# Side-chain swaps in a nanobody against a cyanobacterial protein phosphatase

The target is a protein phosphatase from Cyanophyceae, possibly a single domain of the full protein.

Target sequence: MLKHIQAVFRPSHSSKRTDRQGAIASLALDWILPQQLAVGPLPNPQNYSSLHQAGIQSVVSLCAPSEGIIPADIPQQFDHARFILPDSSYIFGLDPRQLRHIVHHIHTRIQRGQAVYVHCLAGVERSPTVCASYLCLHQGLDLWEAVAVVTRQHPIAMLTESQFRAIRTLMHNELASPSVSPSL

Starting nanobody (VHH) sequence: EVQLQASGGGFVQPGGSLRLSCAASGYTISTSAIGWFRQAPGKEREFVSAIRNLFEVETYYADSVKGRFTISRDNSKNTVYLQMNSLRAEDTATYYCAPVWLFNRNGFVGDSDYWGQGTQVTVSS

Predicted structure:
Amino acid sequence: MLKHIQAVFRPSHSSKRTDRQGAIASLALDWILPQQLAVGPLPNPQNYSSLHQAGIQSVVSLCAPSEGIIPADIPQQFDHARFILPDSSYIFGLDPRQLRHIVHHIHTRIQRGQAVYVHCLAGVERSPTVCASYLCLHQGLDLWEAVAVVTRQHPIAMLTESQFRAIRTLMHNELASPSVSPSL
Amino acid sequence: EVQLQASGGGFVQPGGSLRLSCAASGYTISTSAIGWFRQAPGKEREFVSAIRNLFEVETYYADSVKGRFTISRDNSKNTVYLQMNSLRAEDTATYYCAPVWLFNRNGFVGDSDYWGQGTQVTVSS
């Protein structure tokens, strides 16, 4: 007999669970920019309510669905977009143009007054890289300042050399602006 | 198409003061670093001042204007201001504002996609 989905999705079950000495689990998000941009790990059914409580209105997923399943309610309840970025263990590098596109998507939501949550699987590499890129393009930080802010607000952040290079290339490509510093 | 429009220019004598305003509709100025630039006829555009507001307000000035100009932001009016005091003839230029990013630690670059027409400041006796 085919198992019915209702046994898996019983709404009367308590969402309470413990992951440390009896504490109720919550999504560990960190604010890079207060009330505008937050970073963290993959949300799950037991903790995604933290997104609402934090005032998040837009969710940006950077991991593939095969890396982890997000609650089906996220696309239904939030402005949700997915941009699959390579993790550090794969052979191809991060495309600076895709990085620019993701940052533009985020900025559009922040311009509308939405708070944005950017996540990958663990919140260590890909989502911090996107946040650092946003700080460079829209908050006027150089790359070292941006990484310092991200690391201070989100201490587990650890950008790879490939990710660092992608941001540097992104910023170099923006030099085509006509307001470039004086020659010589 | 969104542009950051500078206004408040005019004619003023040396030693006088003006306050410029940078405003936009359809762009929330508080979400970005904003800069002022100026261009005199026949000269290259030059950086004047910038403001960032991450956790605290940070302001930057070209050496030629330090101590005379003050940049500020009023988020409730969605406006950035440039207070210009002790004006000199060499401050005569068209003034523009735009979102900025930092090319290196010594250079802000304005996003020309957001330039408006600018505002003329003329300092003469």

The site consists mostly of helices and loops. At its center, a target helix ends at H138 and Q139 and runs into the G140–D142 loop. Around it lie helical stretches bearing target H107 to Q111, E145 to Q153, and M171 to L175. The starting binder meets the first with CDR1, the second with CDR2 and the third with CDR3, and all three CDRs reach the center.

Every structure and outcome here is computed, and none is confirmed by experiment. Each mutant is built on, and compared with, the parent, meaning the best design so far. Swaps always name binder residues.

## W101F and R105S

By the model's reckoning, the W101F and R105S mutant is a stronger binder than the parent. In CDR3, W101 rests against target M171 and E174, and the smaller F101 keeps both while adding target L137. Position 105 has no lasting contact as arginine or serine. A better fit of the phenyl ring is plausible, but neither swap is tested alone. Both carry forward.

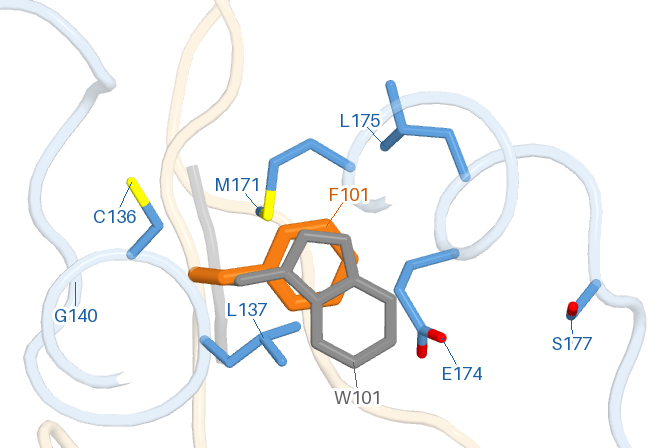
W101F near target L137, M171 and E174, with the old side chain gray, the new one orange and target residues blue. Each close-up shows one of several predicted models, with close polar atoms joined by dashes; the text counts only contacts that most of the models share.

## L54R and F55Y

Relative to the parent, L54R with F55Y greatly weakens the predicted association. In the parent's CDR2, L54 lies against target Q139 and L141, and F55 against target P34, V149 and Q153. The mutant cannot be placed reliably. These partly nonpolar surfaces may reject the charge, the hydroxyl or both.

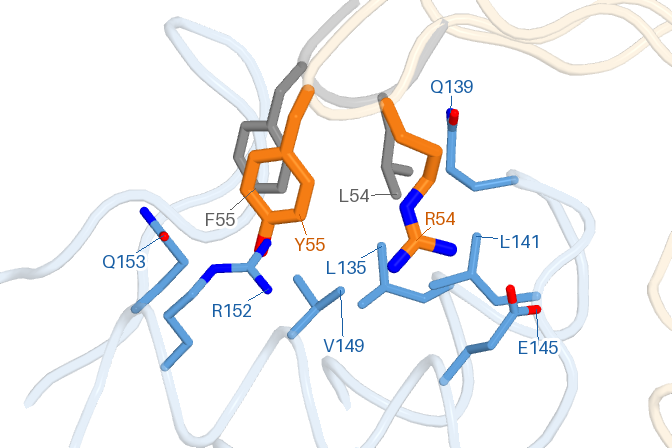
L54R and F55Y laid onto the parent's pose, near target Q139, L141, V149 and Q153.

## S30N and A33Q

Predicted binding after S30N and A33Q, both in CDR1, is far weaker. S30 has no regular partner, but A33 forms a backbone-to-backbone hydrogen bond with target H138 and sits against target Q139. So close an approach probably leaves little room for glutamine, though the mutant has no dependable pose and S30N may contribute.

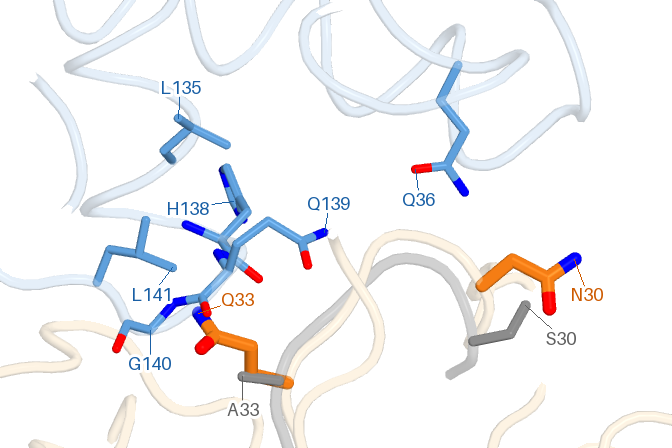
A33Q and S30N laid onto the parent's pose, near target H138, Q139 and G140.

## F55I

The model rates F55I a weaker binder than the parent. The phenyl ring spans target P34, V149 and Q153, whereas isoleucine only grazes Q153. Hydrophobicity alone seems insufficient at this CDR2 position, since the shorter, branched side chain lacks the ring's reach.

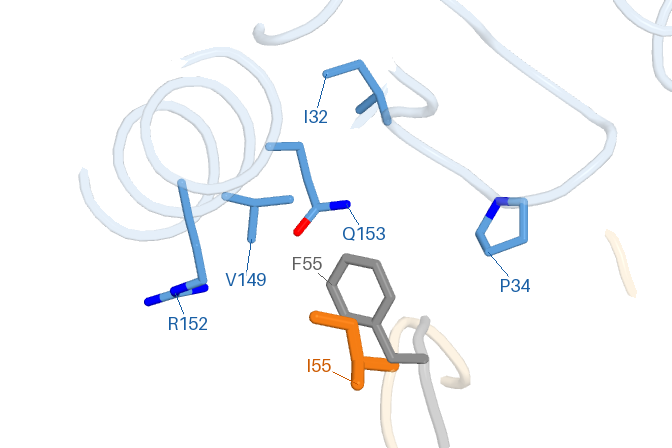
F55I near target P34, V149 and Q153.

## R52Y

Compared with the parent, R52Y sharply weakens the modelled association. R52, in CDR2, forms a salt bridge with target E145, hydrogen-bonds to the backbone of target G140, and lies along G140 and L141. Tyrosine cannot supply the charge pairing, which may be why the mutant finds no convincing placement.

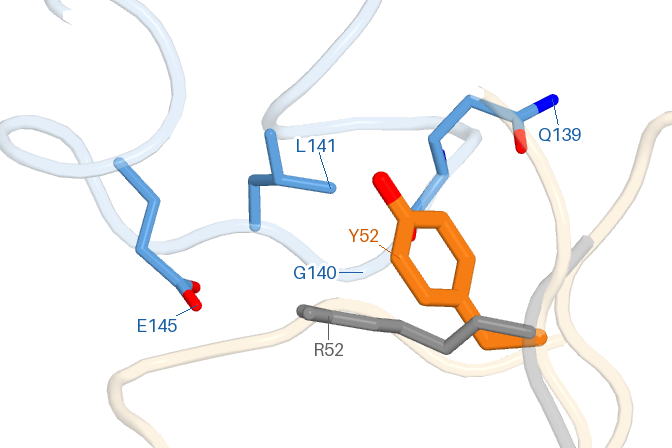
R52Y laid onto the parent's pose, near target G140, L141 and E145.

## F103P

Binding after F103P is predicted to be stronger. In CDR3, F103 touches target M171, H172 and L175, while proline keeps only L175. The shrinking contact does not explain the gain, but proline restricts the backbone and may hold the loop in a useful shape. The swap joins the parent.

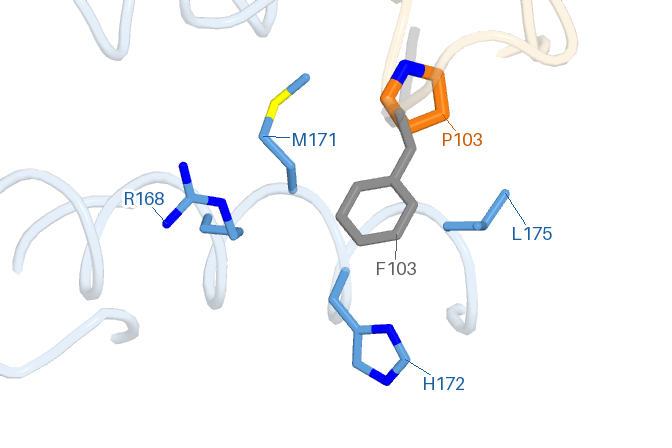
F103P near target M171, H172 and L175.

## S32G and F101L

As modelled, the S32G and F101L mutant binds far more weakly than the parent. S32, in CDR1, brushes target H107, Q111, H138 and Q139, while F101 covers target L137, M171 and E174. The mutant's pose is uncertain. Glycine may loosen CDR1, or leucine may cover less surface than the ring, and the effects cannot be separated.

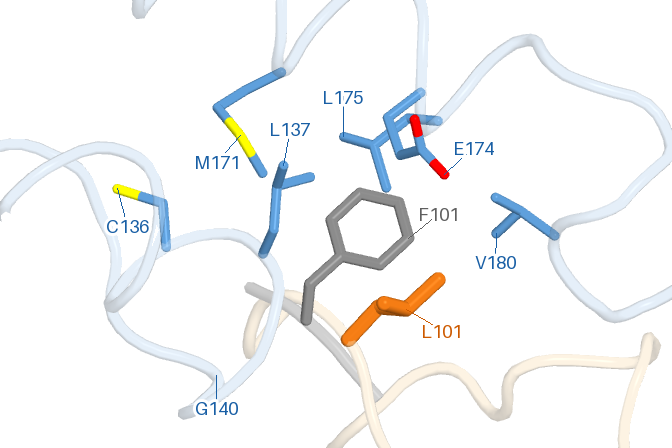
F101L near target L137, M171 and E174.

## E58W

Against the parent, E58W greatly weakens the computed association. Neither side chain at this CDR2 position holds a steady contact, yet the pose shifts. Binder L54 loses target Q139, binder V109 gains target V180, and binder S112 trades packing against target S179 for hydrogen bonds to its backbone. The cost appears indirect, and local contacts do not account for it.

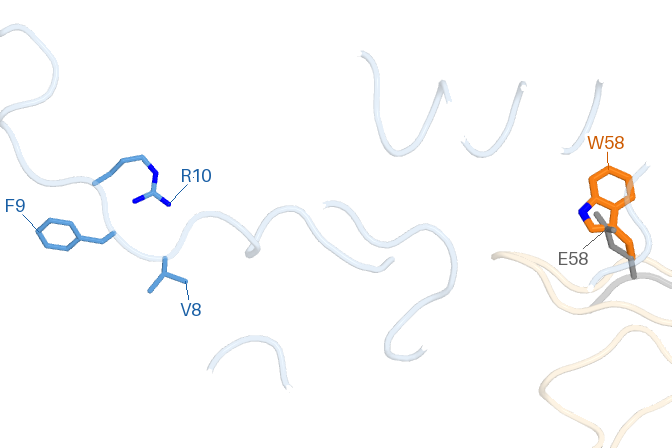
E58W near target V8, F9 and R10.

## Y27F and G107R

Expected binding after Y27F and G107R is far weaker. In CDR1, Y27 hydrogen-bonds to target H107 and leans on target Q111, and phenylalanine lacks the hydroxyl for that bond. Binder G107, in CDR3, has no stable contact, but arginine there adds bulk and limits backbone freedom. With no reliable pose for the mutant, either swap could be responsible.

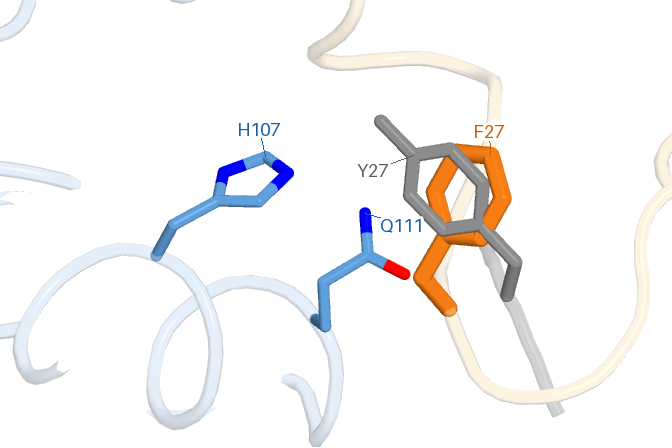
Y27F laid onto the parent's pose, near target H107 and Q111.

## R52T

By the model's estimate, R52T is a far weaker binder than the parent. Threonine is polar but neutral, and probably too short to replace arginine's links to target G140 and E145. No trustworthy pose emerges, suggesting that a small hydrogen-bonding group is not enough here.

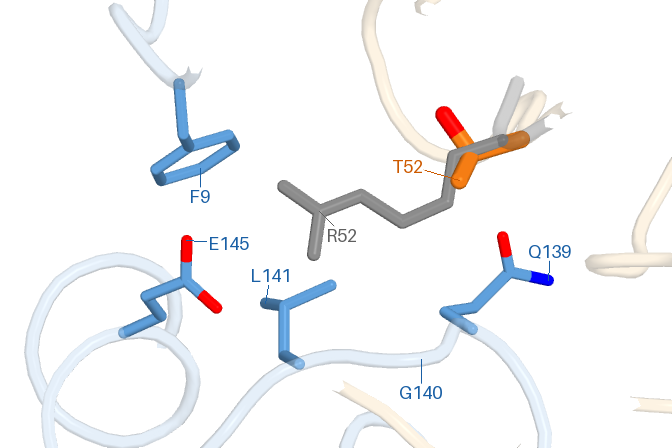
R52T laid onto the parent's pose, near target G140, L141 and E145.

## F108I

Relative to the parent, F108I severely weakens the predicted association. F108, in CDR3, rests on target G140, while the mutant has no settled placement. Glycine leaves its backbone exposed, and a flat ring probably covers that surface better than a branched side chain can.

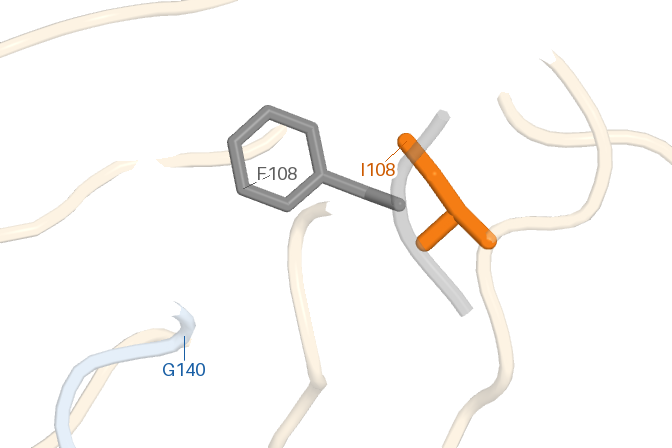
F108I near target G140.

## L54Y and F108Y

Modelled binding after L54Y and F108Y is weaker. Y54 keeps target L141 but exchanges Q139 for V149. Y108 stays on target G140 and adds a hydrogen bond to its backbone, while binder R52 stops packing there. The larger side chains may disturb the fit around the target loop by more than the new bond repays, though neither can be blamed alone.

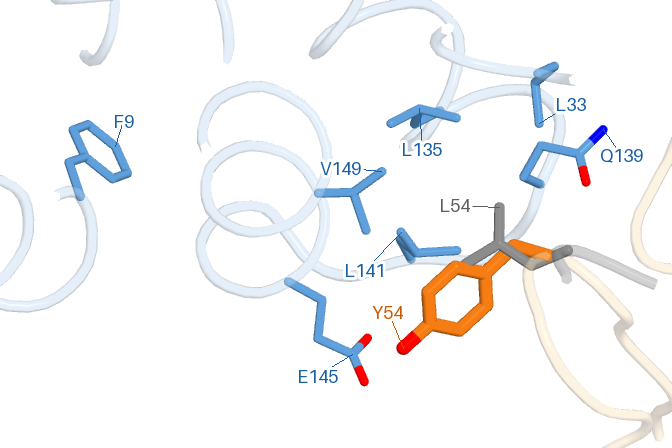
L54Y near target Q139, L141 and V149.

## R52I

The model judges R52I a far weaker binder than the parent. Isoleucine could in principle pack against target L141, but its side chain offers neither the salt bridge to target E145 nor the hydrogen bond to target G140. The mutant cannot be positioned with confidence, suggesting that arginine's charged tip matters.

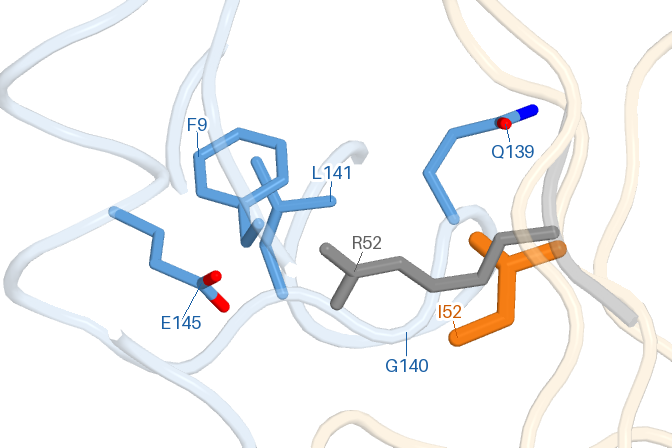
R52I laid onto the parent's pose, near target G140, L141 and E145.

## T31F

Compared with the parent, T31F greatly weakens the computed association. At this CDR1 position, both residues touch target I110 and hydrogen-bond through their backbone to target Q139. Phenylalanine gains target Q36 but gives up the hydrogen bond to target Q111. Elsewhere, binder F47, V109 and S112 pick up contacts with target L184, V180 and S179, respectively. The lost bond or the added bulk apparently outweighs these gains.

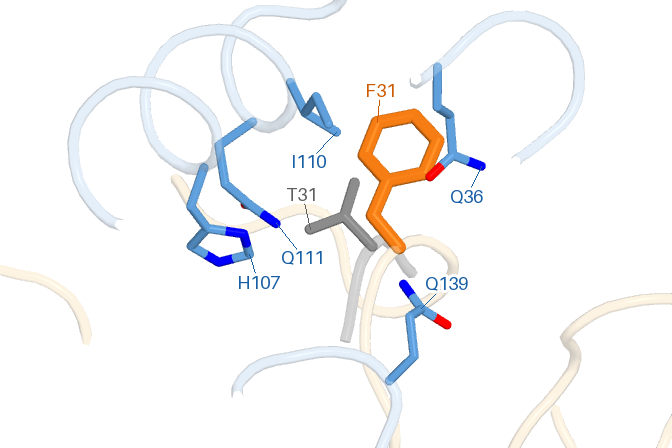
T31F near target Q36, I110, Q111 and Q139.

## I34M

Predicted binding after I34M is stronger. Neither residue at this CDR1 position steadily touches the target. Binder L54 gains target L33, while binder F101 loses target M171. Position 34 usually faces a nanobody's core, so methionine may adjust how the loops sit, but the contacts leave the cause open. The swap carries forward.

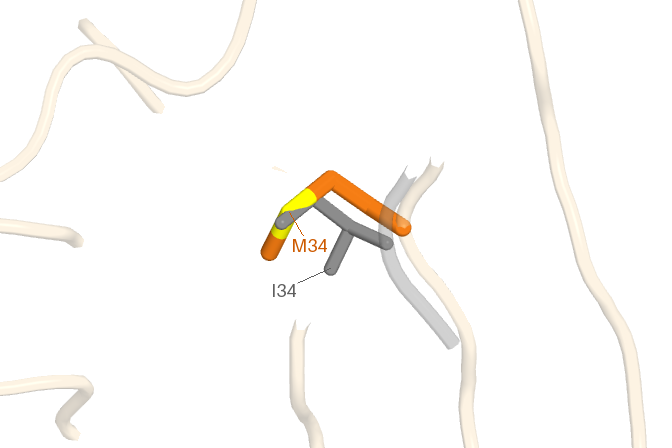
I34M, with no target residue close enough to be drawn.

## G26A

By the model's reckoning, G26A is about as good a binder as the parent. Glycine and alanine both just skim target Q111 from the start of CDR1, so the added methyl seems to matter little. The parent keeps G26.

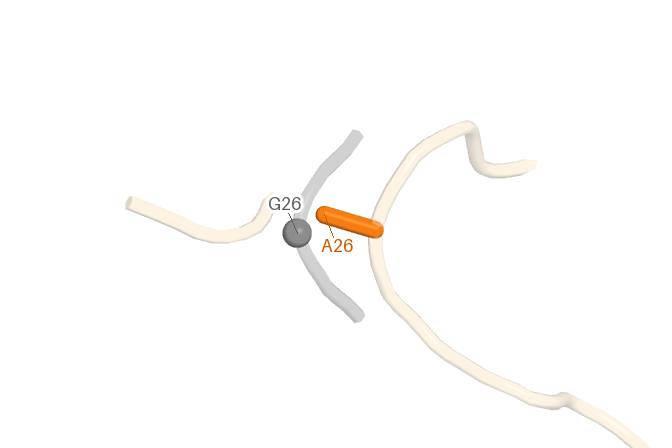
G26A, with no target residue close enough to be drawn.

## S32Y

Against the parent, S32Y sharply weakens the modelled association. The CDR1 serine sits in light contact with target H107, Q111, H138 and Q139, and the mutant has no credible pose. Those faint contacts may mark a confined space that cannot hold a tyrosine ring.

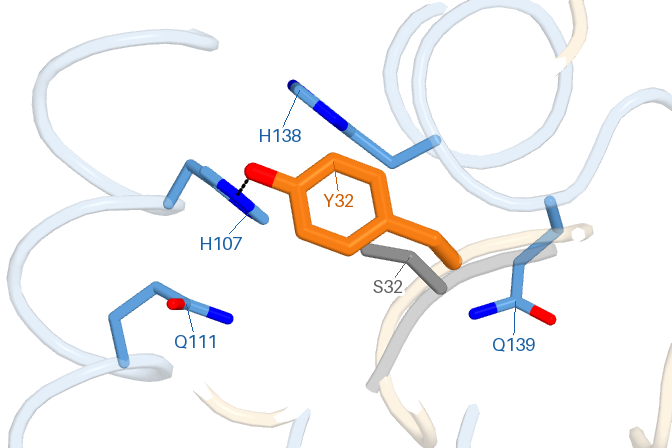
S32Y near target H107, Q111, H138 and Q139.

## R52E

Binding after R52E is expected to be far weaker. In the parent's pose, glutamate would bring a negative charge toward target E145 and could not donate a hydrogen bond to the backbone of target G140. The mutant's own placement is unresolved. Repulsion may contribute, but neutral replacements also fare badly, so losing arginine's interactions is the likelier shared cause.

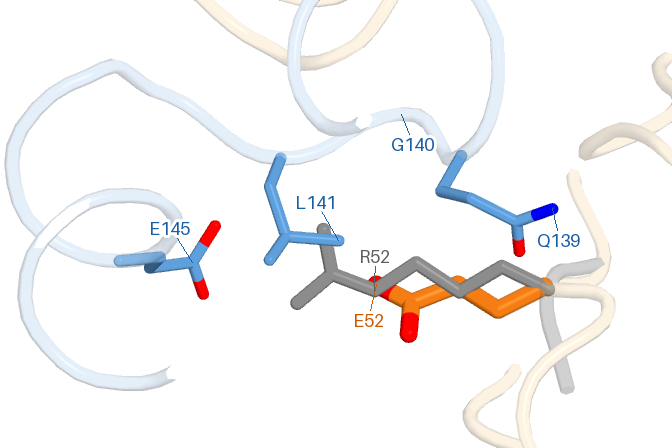
R52E laid onto the parent's pose, near target G140, L141 and E145.

## I34M, W101F, F103P and R105S together

The best design overall carries these four swaps and is predicted to bind far more strongly than the starting nanobody. Confidence in its modelled interface is moderate.

Final sequence: EVQLQASGGGFVQPGGSLRLSCAASGYTISTSAMGWFRQAPGKEREFVSAIRNLFEVETYYADSVKGRFTISRDNSKNTVYLQMNSLRAEDTATYYCAPVFLPNSNGFVGDSDYWGQGTQVTVSS

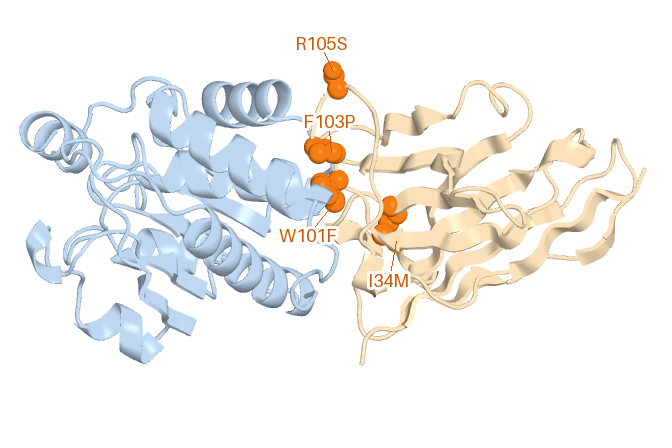
The whole final complex, with the target pale blue, the binder pale orange and side chains that differ from the start as orange spheres.

## What this target wants from a binder

The predictions favor a binder built around target H138 to E145. The clearest preference is arginine at binder position 52, linking target G140 and E145, where tyrosine, threonine, isoleucine and glutamate all cost heavily. Phenylalanine beats isoleucine at binder 108, over target G140, and at binder 55, against target V149 and Q153. Leucine suits binder 54 beside target L33, Q139 and L141, although its alternatives appear only in paired swaps.

In CDR1, the predictions favor small residues that allow a close approach: T31 bonding to target Q111, serine at 32, and A33 meeting the backbone of target H138. Binder Y27 and T28 add hydrogen bonds to target H107 and Q111. The evidence for Y27 and A33 also comes from paired swaps, and T28 is untested.

In CDR3, the favored design covers target L137, M171, E174 and L175 with nonpolar F101 and P103, though F101's benefit is not separated from that of R105S. Binder L102, V109 and D113 extend the packing, and M34 in CDR1 appears to help indirectly.

The predictions argue against replacing binder R52, putting large rings at 31 or 32, trading the rings at 55 or 108 for branched side chains, and placing tryptophan at 58. Added contacts alone are a poor guide, since mutants that gain them near the target's C-terminus can still lose much of their predicted affinity.